A histidine at the very end of the chain marks one edge of the binding site on the inhibitor I9 domain-containing protein from Rhizoctonia solani. The site runs from this tail across exposed strands to a helix. The binder is a nanobody, numbered sequentially along its chain.

Target sequence: MDTLPKYLVMLHDDVLKEDVDAITTGLVKAGGQITSEYSSTSNTFGALITNDYKQVLDDRSHPLGSKVMKIELDTLVRVH

Starting nanobody: QVKLQQSGGGLVQPGGSLRLSCAASESILGAESMGWYRQAPGNQRELVATITSRGRTIYADSVKGRFTISRDNAKNTVYLQMNNLEPGDTAVYYCNLLRRGESGELELYWGQGTQVTVSS

Predicted structure:
Amino acid sequence: MDTLPKYLVMLHDDVLKEDVDAITTGLVKAGGQITSEYSSTSNTFGALITNDYKQVLDDRSHPLGSKVMKIELDTLVRVH
Amino acid sequence: QVKLQQSGGGLVQPGGSLRLSCAASESILGAESMGWYRQAPGNQRELVATITSRGRTIYADSVKGRFTISRDNAKNTVYLQMNNLEPGDTAVYYCNLLRRGESGELELYWGQGTQVTVSS
């Protein structure tokens, strides 16, 4: 049975809407998928993230990764 | 268990249009997101378009302005309108649907694939 990791991504509270859009758009373009939309109240969104794109977001020297406070594995999604 | 039945592909000349359909066997009102991906031989499956439960759409740069994702909740169907098709759009197109199952866990379903061929 195939599964995909679902992550909860928290961004710094000073990010702009355009930063959120760039991160989520890039995530989806890399093959991921949004599982919960960004909330400005918690500064979080949920997503399926490819391993390669997660490395980009983990890299604090990358323009997008510099906006990420932390990424936590939330649960596994069952693929049918 | 959700089944996704795709239709609407085929052979078309450059500059032409096609509309792909992806009909779900259950309601799509609870879907967290639905999307279209494509895979040409020898390539990785890539994004074409996604639509979230709140209606946010995201497109690959290569199709932006030419393709439109939409959904019809009454028919439990998501569509991909493809205009001004180019040879580079040739691929097998797959739809998917992400939803919560009865146990509350997220589940991802894929359609069977639909061939689109753009050739003169």

All structures and binding effects here are computed, not measured. Each variant is made from the best design so far, called the parent, and compared with it.

At the start, the nanobody's CDR3 pairs backbone to backbone with the target's Arg78 and His80. CDR1 meets the strand around the target's Gln33, while CDR2 and the framework cover the helix from Asp21 to Lys29. Mutations are always in the binder.

## Variant 1

Ser33 goes to Thr, Thr52 to Asp and Leu106 to Ile. Ser33 hydrogen-bonds to the target's Gln33 and Ile34 backbone, and Thr52 to its Glu37. Leu106 packs against the target's Lys6, Thr35 and Val77.

The predicted interface is less stable, with no reliable pose. Asp52 may be repelled by Glu37, though the mutations cannot be judged separately.

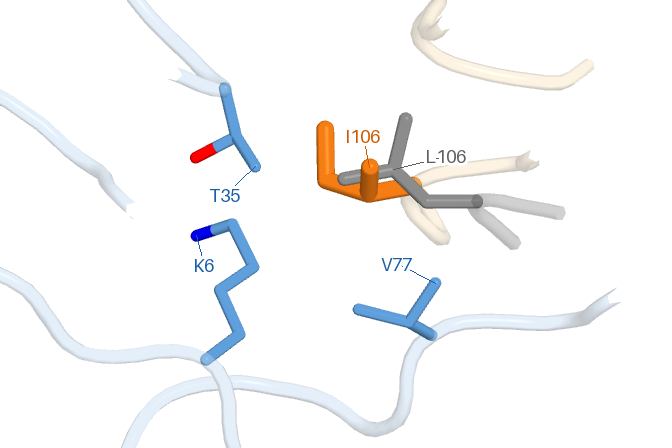
Leu106 to Ile beside Lys6, Thr35 and Val77, with the old side chain gray, the new one orange and target residues blue. These views use one predicted model apiece and draw its polar contacts as dashes; only those that persist from model to model count as bonds in the text.

## Variant 2

Glu32 goes to Leu, Arg54 to Tyr and Asn96 to Met. Glu32 grazes the target's Thr35, Arg54 rests on its Glu37, and Asn96 hydrogen-bonds to its Gln33.

The short version: binding is predicted to be much worse. The model finds no dependable placement. Met probably cannot replace the Asn hydrogen bond, and Tyr removes a positive charge near Glu37.

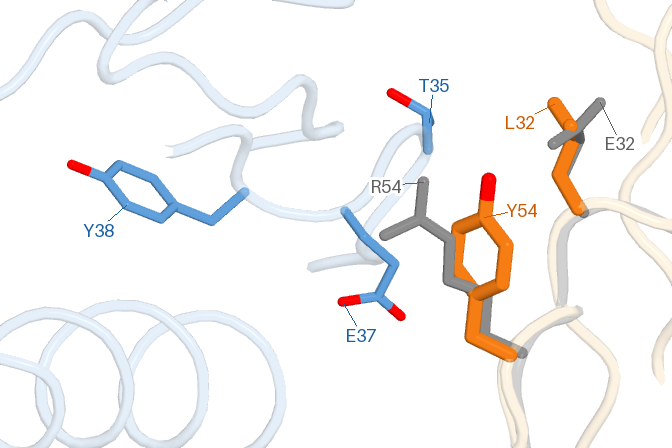
Arg54 to Tyr and Glu32 to Leu, with the target's Thr35, Glu37 and Tyr38.

## Variant 3

Arg54 goes to Gln, Arg56 to Lys and Leu108 to Ile. Arg54 lies against the target's Glu37, while Arg56 forms a salt bridge with its Asp21 and a hydrogen bond with Thr24. Leu108 pairs with the target's tail backbone and touches Val79.

A large loss in affinity is expected, and the pose is uncertain. Conservative swaps can still matter: Lys offers fewer hydrogen-bond donors than Arg, and Ile branches closer to the backbone than Leu.

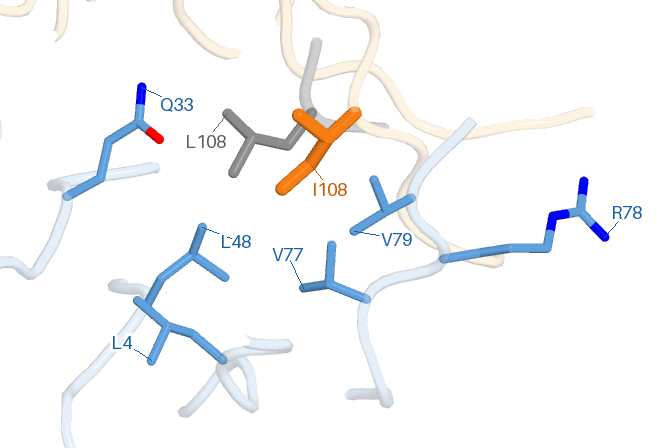
Leu108 to Ile among the target's Leu4, Leu48, Val77, Arg78 and Val79.

## Variant 4

Ser33 goes to Val, Ile58 to Thr and Asn96 to Thr. Ser33 and Asn96 both hydrogen-bond to the target's Gln33, and Ile58 covers its Thr25 and Val28.

The modelled complex forms far less readily and has no settled geometry. Weaker polar contact with Gln33 and less hydrophobic cover on the helix could both contribute.

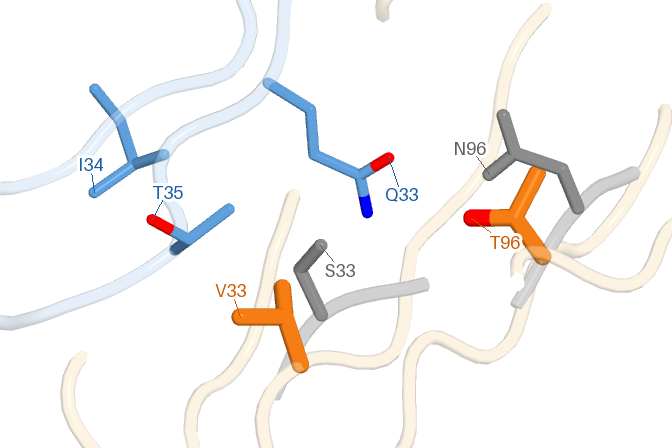
Ser33 to Val and Asn96 to Thr near the target's Gln33, Ile34 and Thr35.

## Variant 5

Thr52 goes to Ile, Tyr59 to Gln and Tyr109 to Lys. Thr52 hydrogen-bonds to the target's Glu37, Tyr59 only brushes its Lys29, and Tyr109 lies on His80.

The interface is predicted to be less stable. No trustworthy pose emerges, but losing the hydroxyl beside Glu37 or the ring against His80 is a plausible cause.

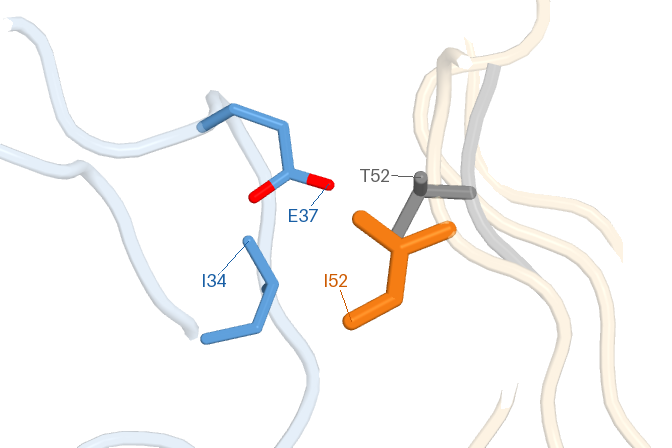
Thr52 to Ile with the target's Ile34 and Glu37.

## Variant 6

Ser33 alone goes to Tyr. The serine hydrogen-bonds to the target's Gln33 and Ile34 backbone.

In short, the prediction is worse binding, without a clear docking position. A large ring probably fits poorly where a short side chain sits close to the target strand.

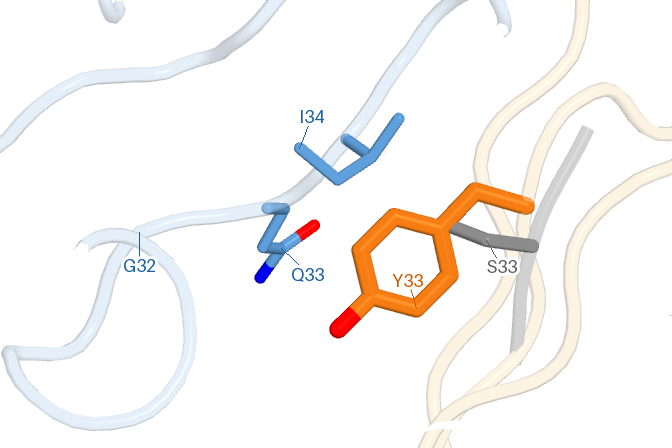
Ser33 to Tyr beside the target's Gly32, Gln33 and Ile34.

## Variant 7

Leu98 alone goes to Tyr. The leucine packs against the target's Thr35.

The binder shows a large computed loss in affinity, and the model cannot place it reliably. This spot on the strands may suit a compact aliphatic group better than a long, rigid phenol.

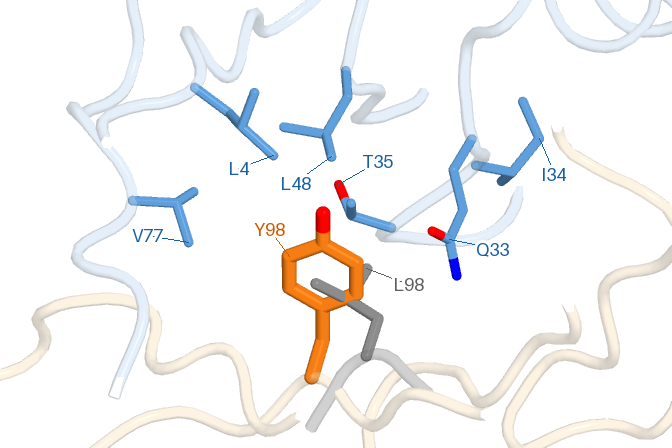
Leu98 to Tyr with the target's Leu4, Gln33, Thr35, Leu48 and Val77.

## Variant 8

Met34 goes to Ala, Gly35 to Tyr and Arg99 to Ile. Met34 makes only glancing contact with the target's Gln33, and the other two have no consistent partner.

The complex is predicted to form far more readily, and this variant becomes the parent. Tyr35 packs on the target's Gln33 and hydrogen-bonds to its Ile34 backbone, while Ala34 and Ile99 make no lasting contact. Elsewhere, Ile58 gains the target's Lys29 and Arg56 its Asp21 backbone, though Ser33 releases Gln33 and Leu106 loses Val77 and Arg78. Filling the space left by glycine is a likely benefit, but the other mutations could help by shaping the loops.

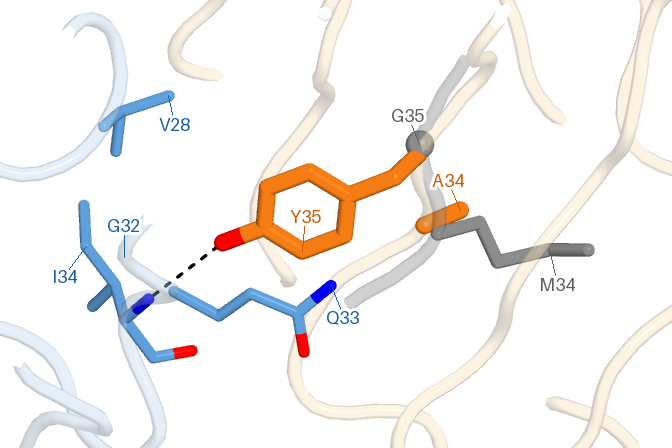
Gly35 to Tyr and Met34 to Ala near the target's Val28, Gly32, Gln33 and Ile34.

## Variant 9

Ile58 goes to Leu. The isoleucine lies across the target's Thr25, Val28 and Lys29.

The modelled interface is less stable. Leu touches the same residues, but the binder's Arg56 loses its hydrogen bond to the Asp21 backbone. The different branching may shift how CDR2 sits.

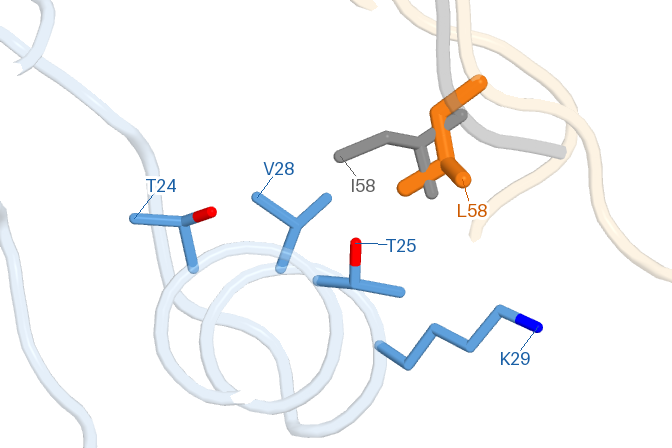
Ile58 to Leu against the target's Thr24, Thr25, Val28 and Lys29.

## Variant 10

Tyr35 goes to Arg, Glu107 to His and Tyr109 to Gln. Tyr35 contacts the target's Gln33 and Ile34. Glu107 and Tyr109 both pack on its His80, with Glu107 also hydrogen-bonding there.

Put briefly, much worse binding is expected. No firm pose results, perhaps because the strand contact and the hold on His80 are disturbed together.

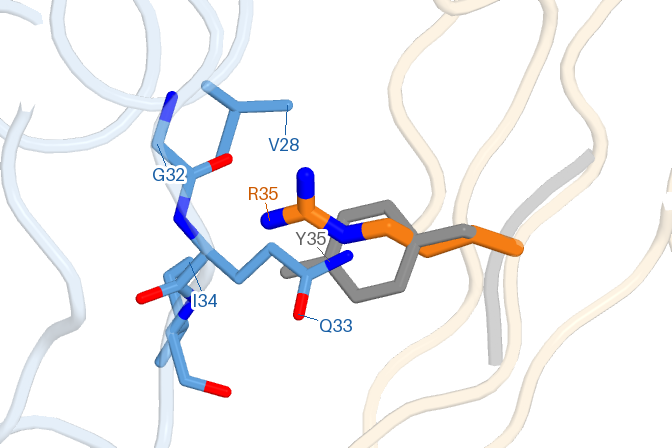
Tyr35 to Arg, laid onto the parent's pose, with the target's Val28, Gly32, Gln33 and Ile34.

## Variant 11

Arg56 goes to Ser. The arginine forms a salt bridge with the target's Asp21 and hydrogen-bonds to its backbone and to Thr24 and Thr25.

The binder gains predicted affinity, and this variant is the new parent. Ser56 hydrogen-bonds to the target's Glu37 instead. The binder's Thr52 moves from Glu37 to Thr35 and Ser36, and its Ser33 loses the Ile34 backbone bond. The short polar residue seems to allow a different seating of CDR2, toward the strand.

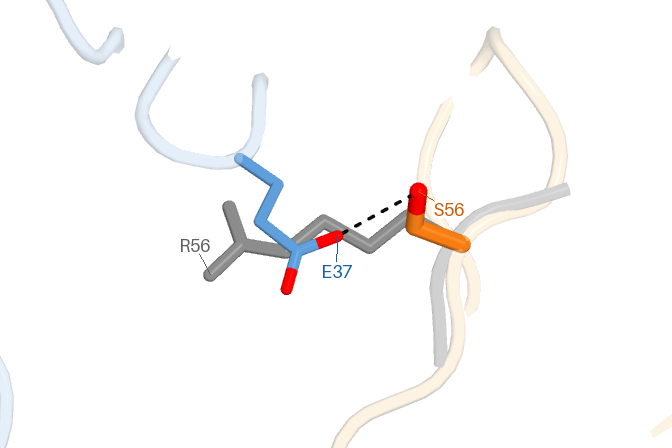
Arg56 to Ser beside the target's Glu37, with the old binder laid onto the new pose.

## Variant 12

Ile58 goes to Leu in this parent, where the isoleucine rests on the target's Ile34.

The computed complex forms less readily. Leu keeps that contact, but Ser56 loses its hydrogen bond to the target's Glu37 and Thr52 leaves Thr35. In both settings, the shape of Ile appears to help position its neighbours.

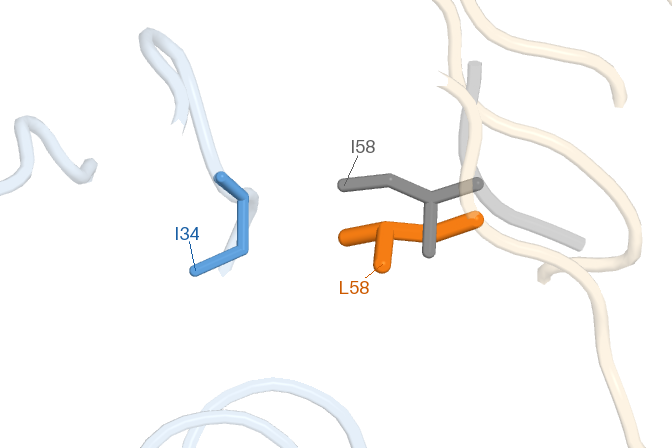
Ile58 to Leu against the target's Ile34.

## Variant 13

Ser33 goes to Asn, Thr52 to Gln and Arg54 to His. Ser33 skims the target's Ile34 and Thr35, Thr52 packs on its Thr35 and Ser36, and Arg54 just reaches Glu37.

The predicted interface is far less stable. Asn33 gains a hydrogen bond to the target's Thr35 backbone, but Gln52 makes only light contact and His54 none that persists. The framework's Tyr37 and Leu47 lose the target's Gln33 and Val28, suggesting that the binder is pushed out of place.

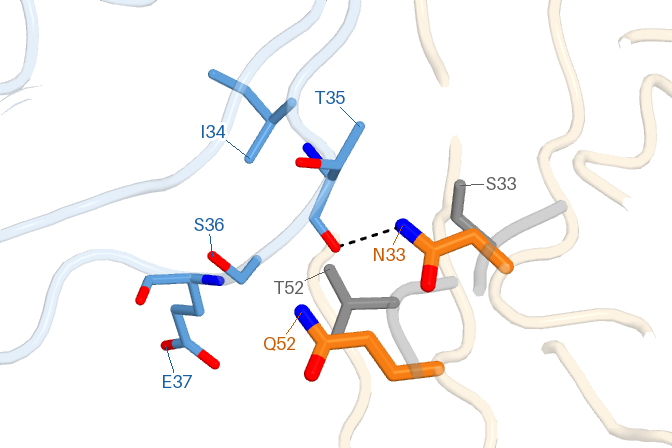
Thr52 to Gln and Ser33 to Asn along the target's Ile34, Thr35, Ser36 and Glu37.

## Variant 14

Tyr35 goes to Pro, Ser56 to Arg and Leu106 to Glu. Tyr35 contacts the target's Gln33 and Ile34, and Ser56 bonds to its Glu37. Leu106 packs on the target's Lys6, Thr75 and Val77 and pairs with the Arg78 backbone.

The upshot is better predicted binding, so all three mutations carry forward. Glu106 forms a salt bridge with Lys6, and Pro35 keeps the packing on Gln33. Arg56 hydrogen-bonds again to the target's Asp21 backbone, Thr24 and Thr25. The binder's Glu32 settles on the strand from Ile34 to Ser36 as Thr52 leaves it. The new charge pair is an appealing explanation, though it is not tested alone. Since Ser outdid Arg earlier, the preference at position 56 probably depends on context.

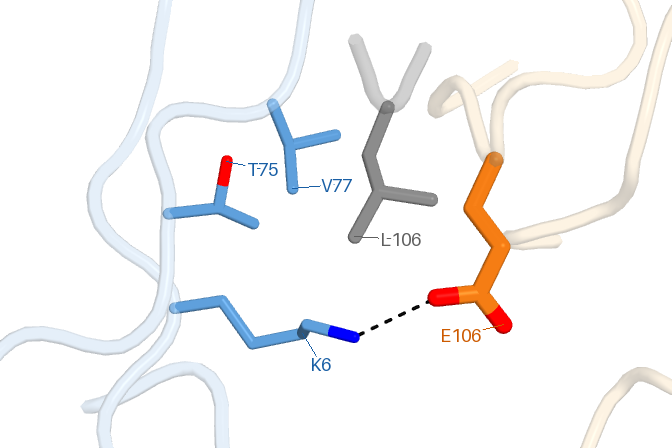
Leu106 to Glu with the target's Lys6, Thr75 and Val77.

## Variant 15

Glu32 goes to Val, Ser33 to Thr and Glu107 to Asp. Glu32 lies along the target's Ile34 to Ser36, near the like-charged Glu37. Ser33 bonds to the Ile34 backbone, and Glu107 contacts the target's Arg78 and His80.

Affinity is expected to fall relative to the parent. Asp107 adds a salt bridge to Arg78, but Val32 touches only Thr35, and Thr33 trades the backbone bond for packing on Gln33. Leu108 also loses the target's Leu48. These losses may outweigh the added charge pair.

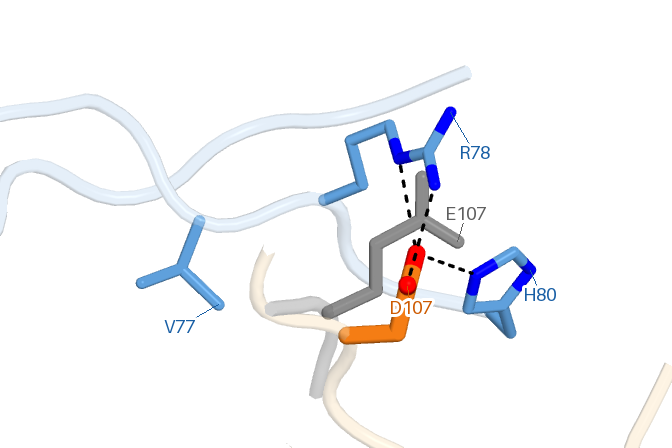
Glu107 to Asp beside the target's Val77, Arg78 and His80.

## Variant 16

Ser33 goes to Trp, Pro35 to Asn and Glu106 to Phe. These residues contact the target's Ile34 backbone, Gln33 and Lys6, respectively.

In the model, the complex forms far less readily and lacks a credible pose. Trp may crowd the strand, as Tyr seems to at this position, and Phe cannot form the salt bridge.

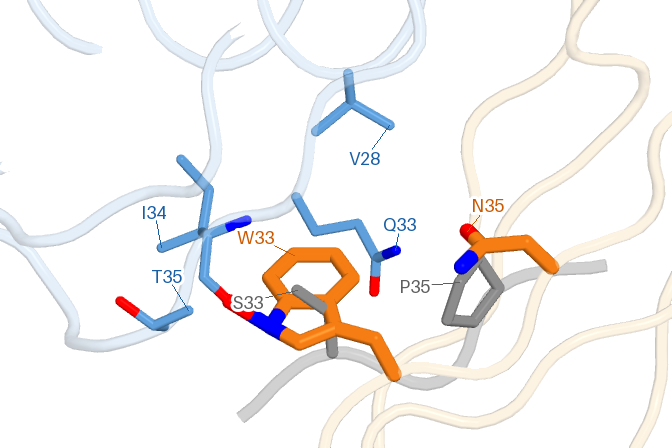
Ser33 to Trp and Pro35 to Asn near the target's Val28, Gln33, Ile34 and Thr35.

## Variant 17

Ser33 goes to Gln, Glu106 to Arg and Tyr109 to Pro. Ser33 bonds to the target's Ile34 backbone, Glu106 pairs with its Lys6, and Tyr109 covers His80.

The interface is computed to be far less stable, and its geometry is unresolved. Arg106 would face a like charge in Lys6, and Pro109 could distort the end of CDR3.

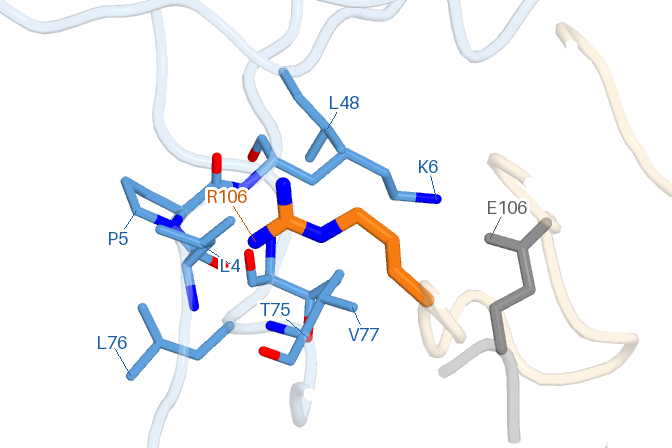
Glu106 to Arg, laid onto the parent's pose, with the target's Leu4, Lys6, Thr75 and Val77.

## Variant 18

Arg56 goes to Ile. The arginine hydrogen-bonds to the target's Asp21 backbone, Thr24 and Thr25.

In brief, binding is predicted to be much worse. Ile56 finds no steady partner, and the binder's Leu47 loses the target's Lys29. Unlike Arg or Ser, the Ile side chain cannot hydrogen-bond, which likely leaves this edge unanchored.

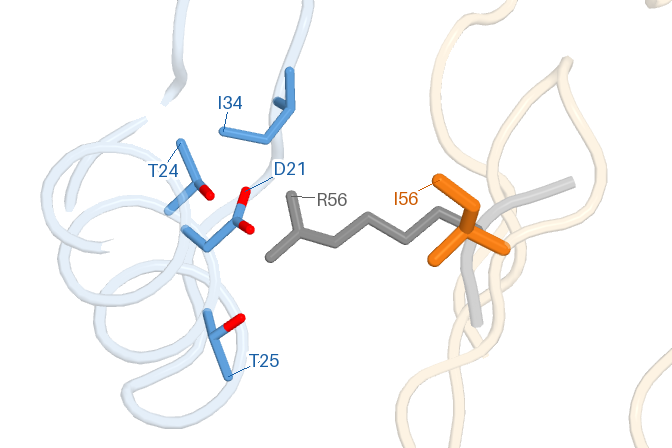
Arg56 to Ile with the target's Asp21, Thr24, Thr25 and Ile34.

## The resulting design

Variant 14 is the best overall, with a confidently modelled interface and far better predicted binding than the start. Its net mutations are Met34 to Ala, Gly35 to Pro, Arg99 to Ile and Leu106 to Glu.

Final nanobody: QVKLQQSGGGLVQPGGSLRLSCAASESILGAESAPWYRQAPGNQRELVATITSRGRTIYADSVKGRFTISRDNAKNTVYLQMNNLEPGDTAVYYCNLLIRGESGEEELYWGQGTQVTVSS

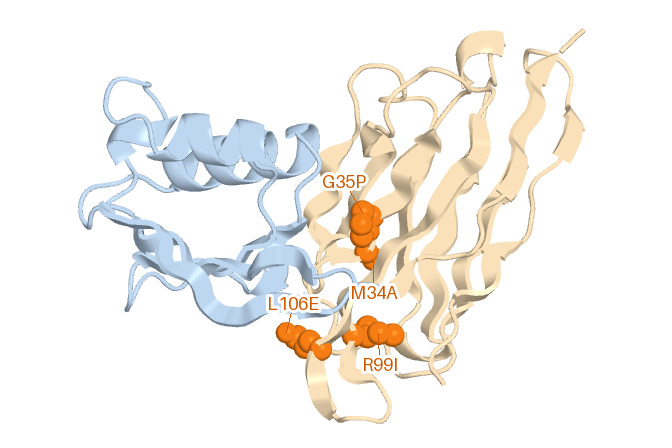
The final complex, with the target pale blue, the binder pale orange and side chains that differ from the start as orange spheres.

## What the target wants

On the target's central strand, the predictions favor a small Ser at binder position 33 by the Ile34 backbone, Asn96 bonding to Gln33, and aliphatic Leu98 on Thr35 and Val77. Tyr or Pro at position 35 covers Gln33 in the improved designs, though neither is tested alone.

On the target's helix, they favor hydrophobic cover of Val28 by Leu47 and Ile58, with Asp61 pairing with Lys29. Position 56 suits a hydrogen-bonding side chain: Arg reaching the helix or, in another pose, Ser reaching Glu37. Lys appears only in a combination that fares poorly.

At the target's tail, the favored design keeps Leu108 paired with the Arg78 and His80 backbone, Glu107 and Tyr109 against His80, and an acidic residue at 106 facing Lys6.

The clearest things to avoid, each predicted to weaken binding on its own, are Tyr at 33 or 98, Ile at 56 and Leu at 58. Evidence from combinations also cautions against other replacements for Ser33, losing Tyr109, and placing a positive charge opposite the target's Lys6.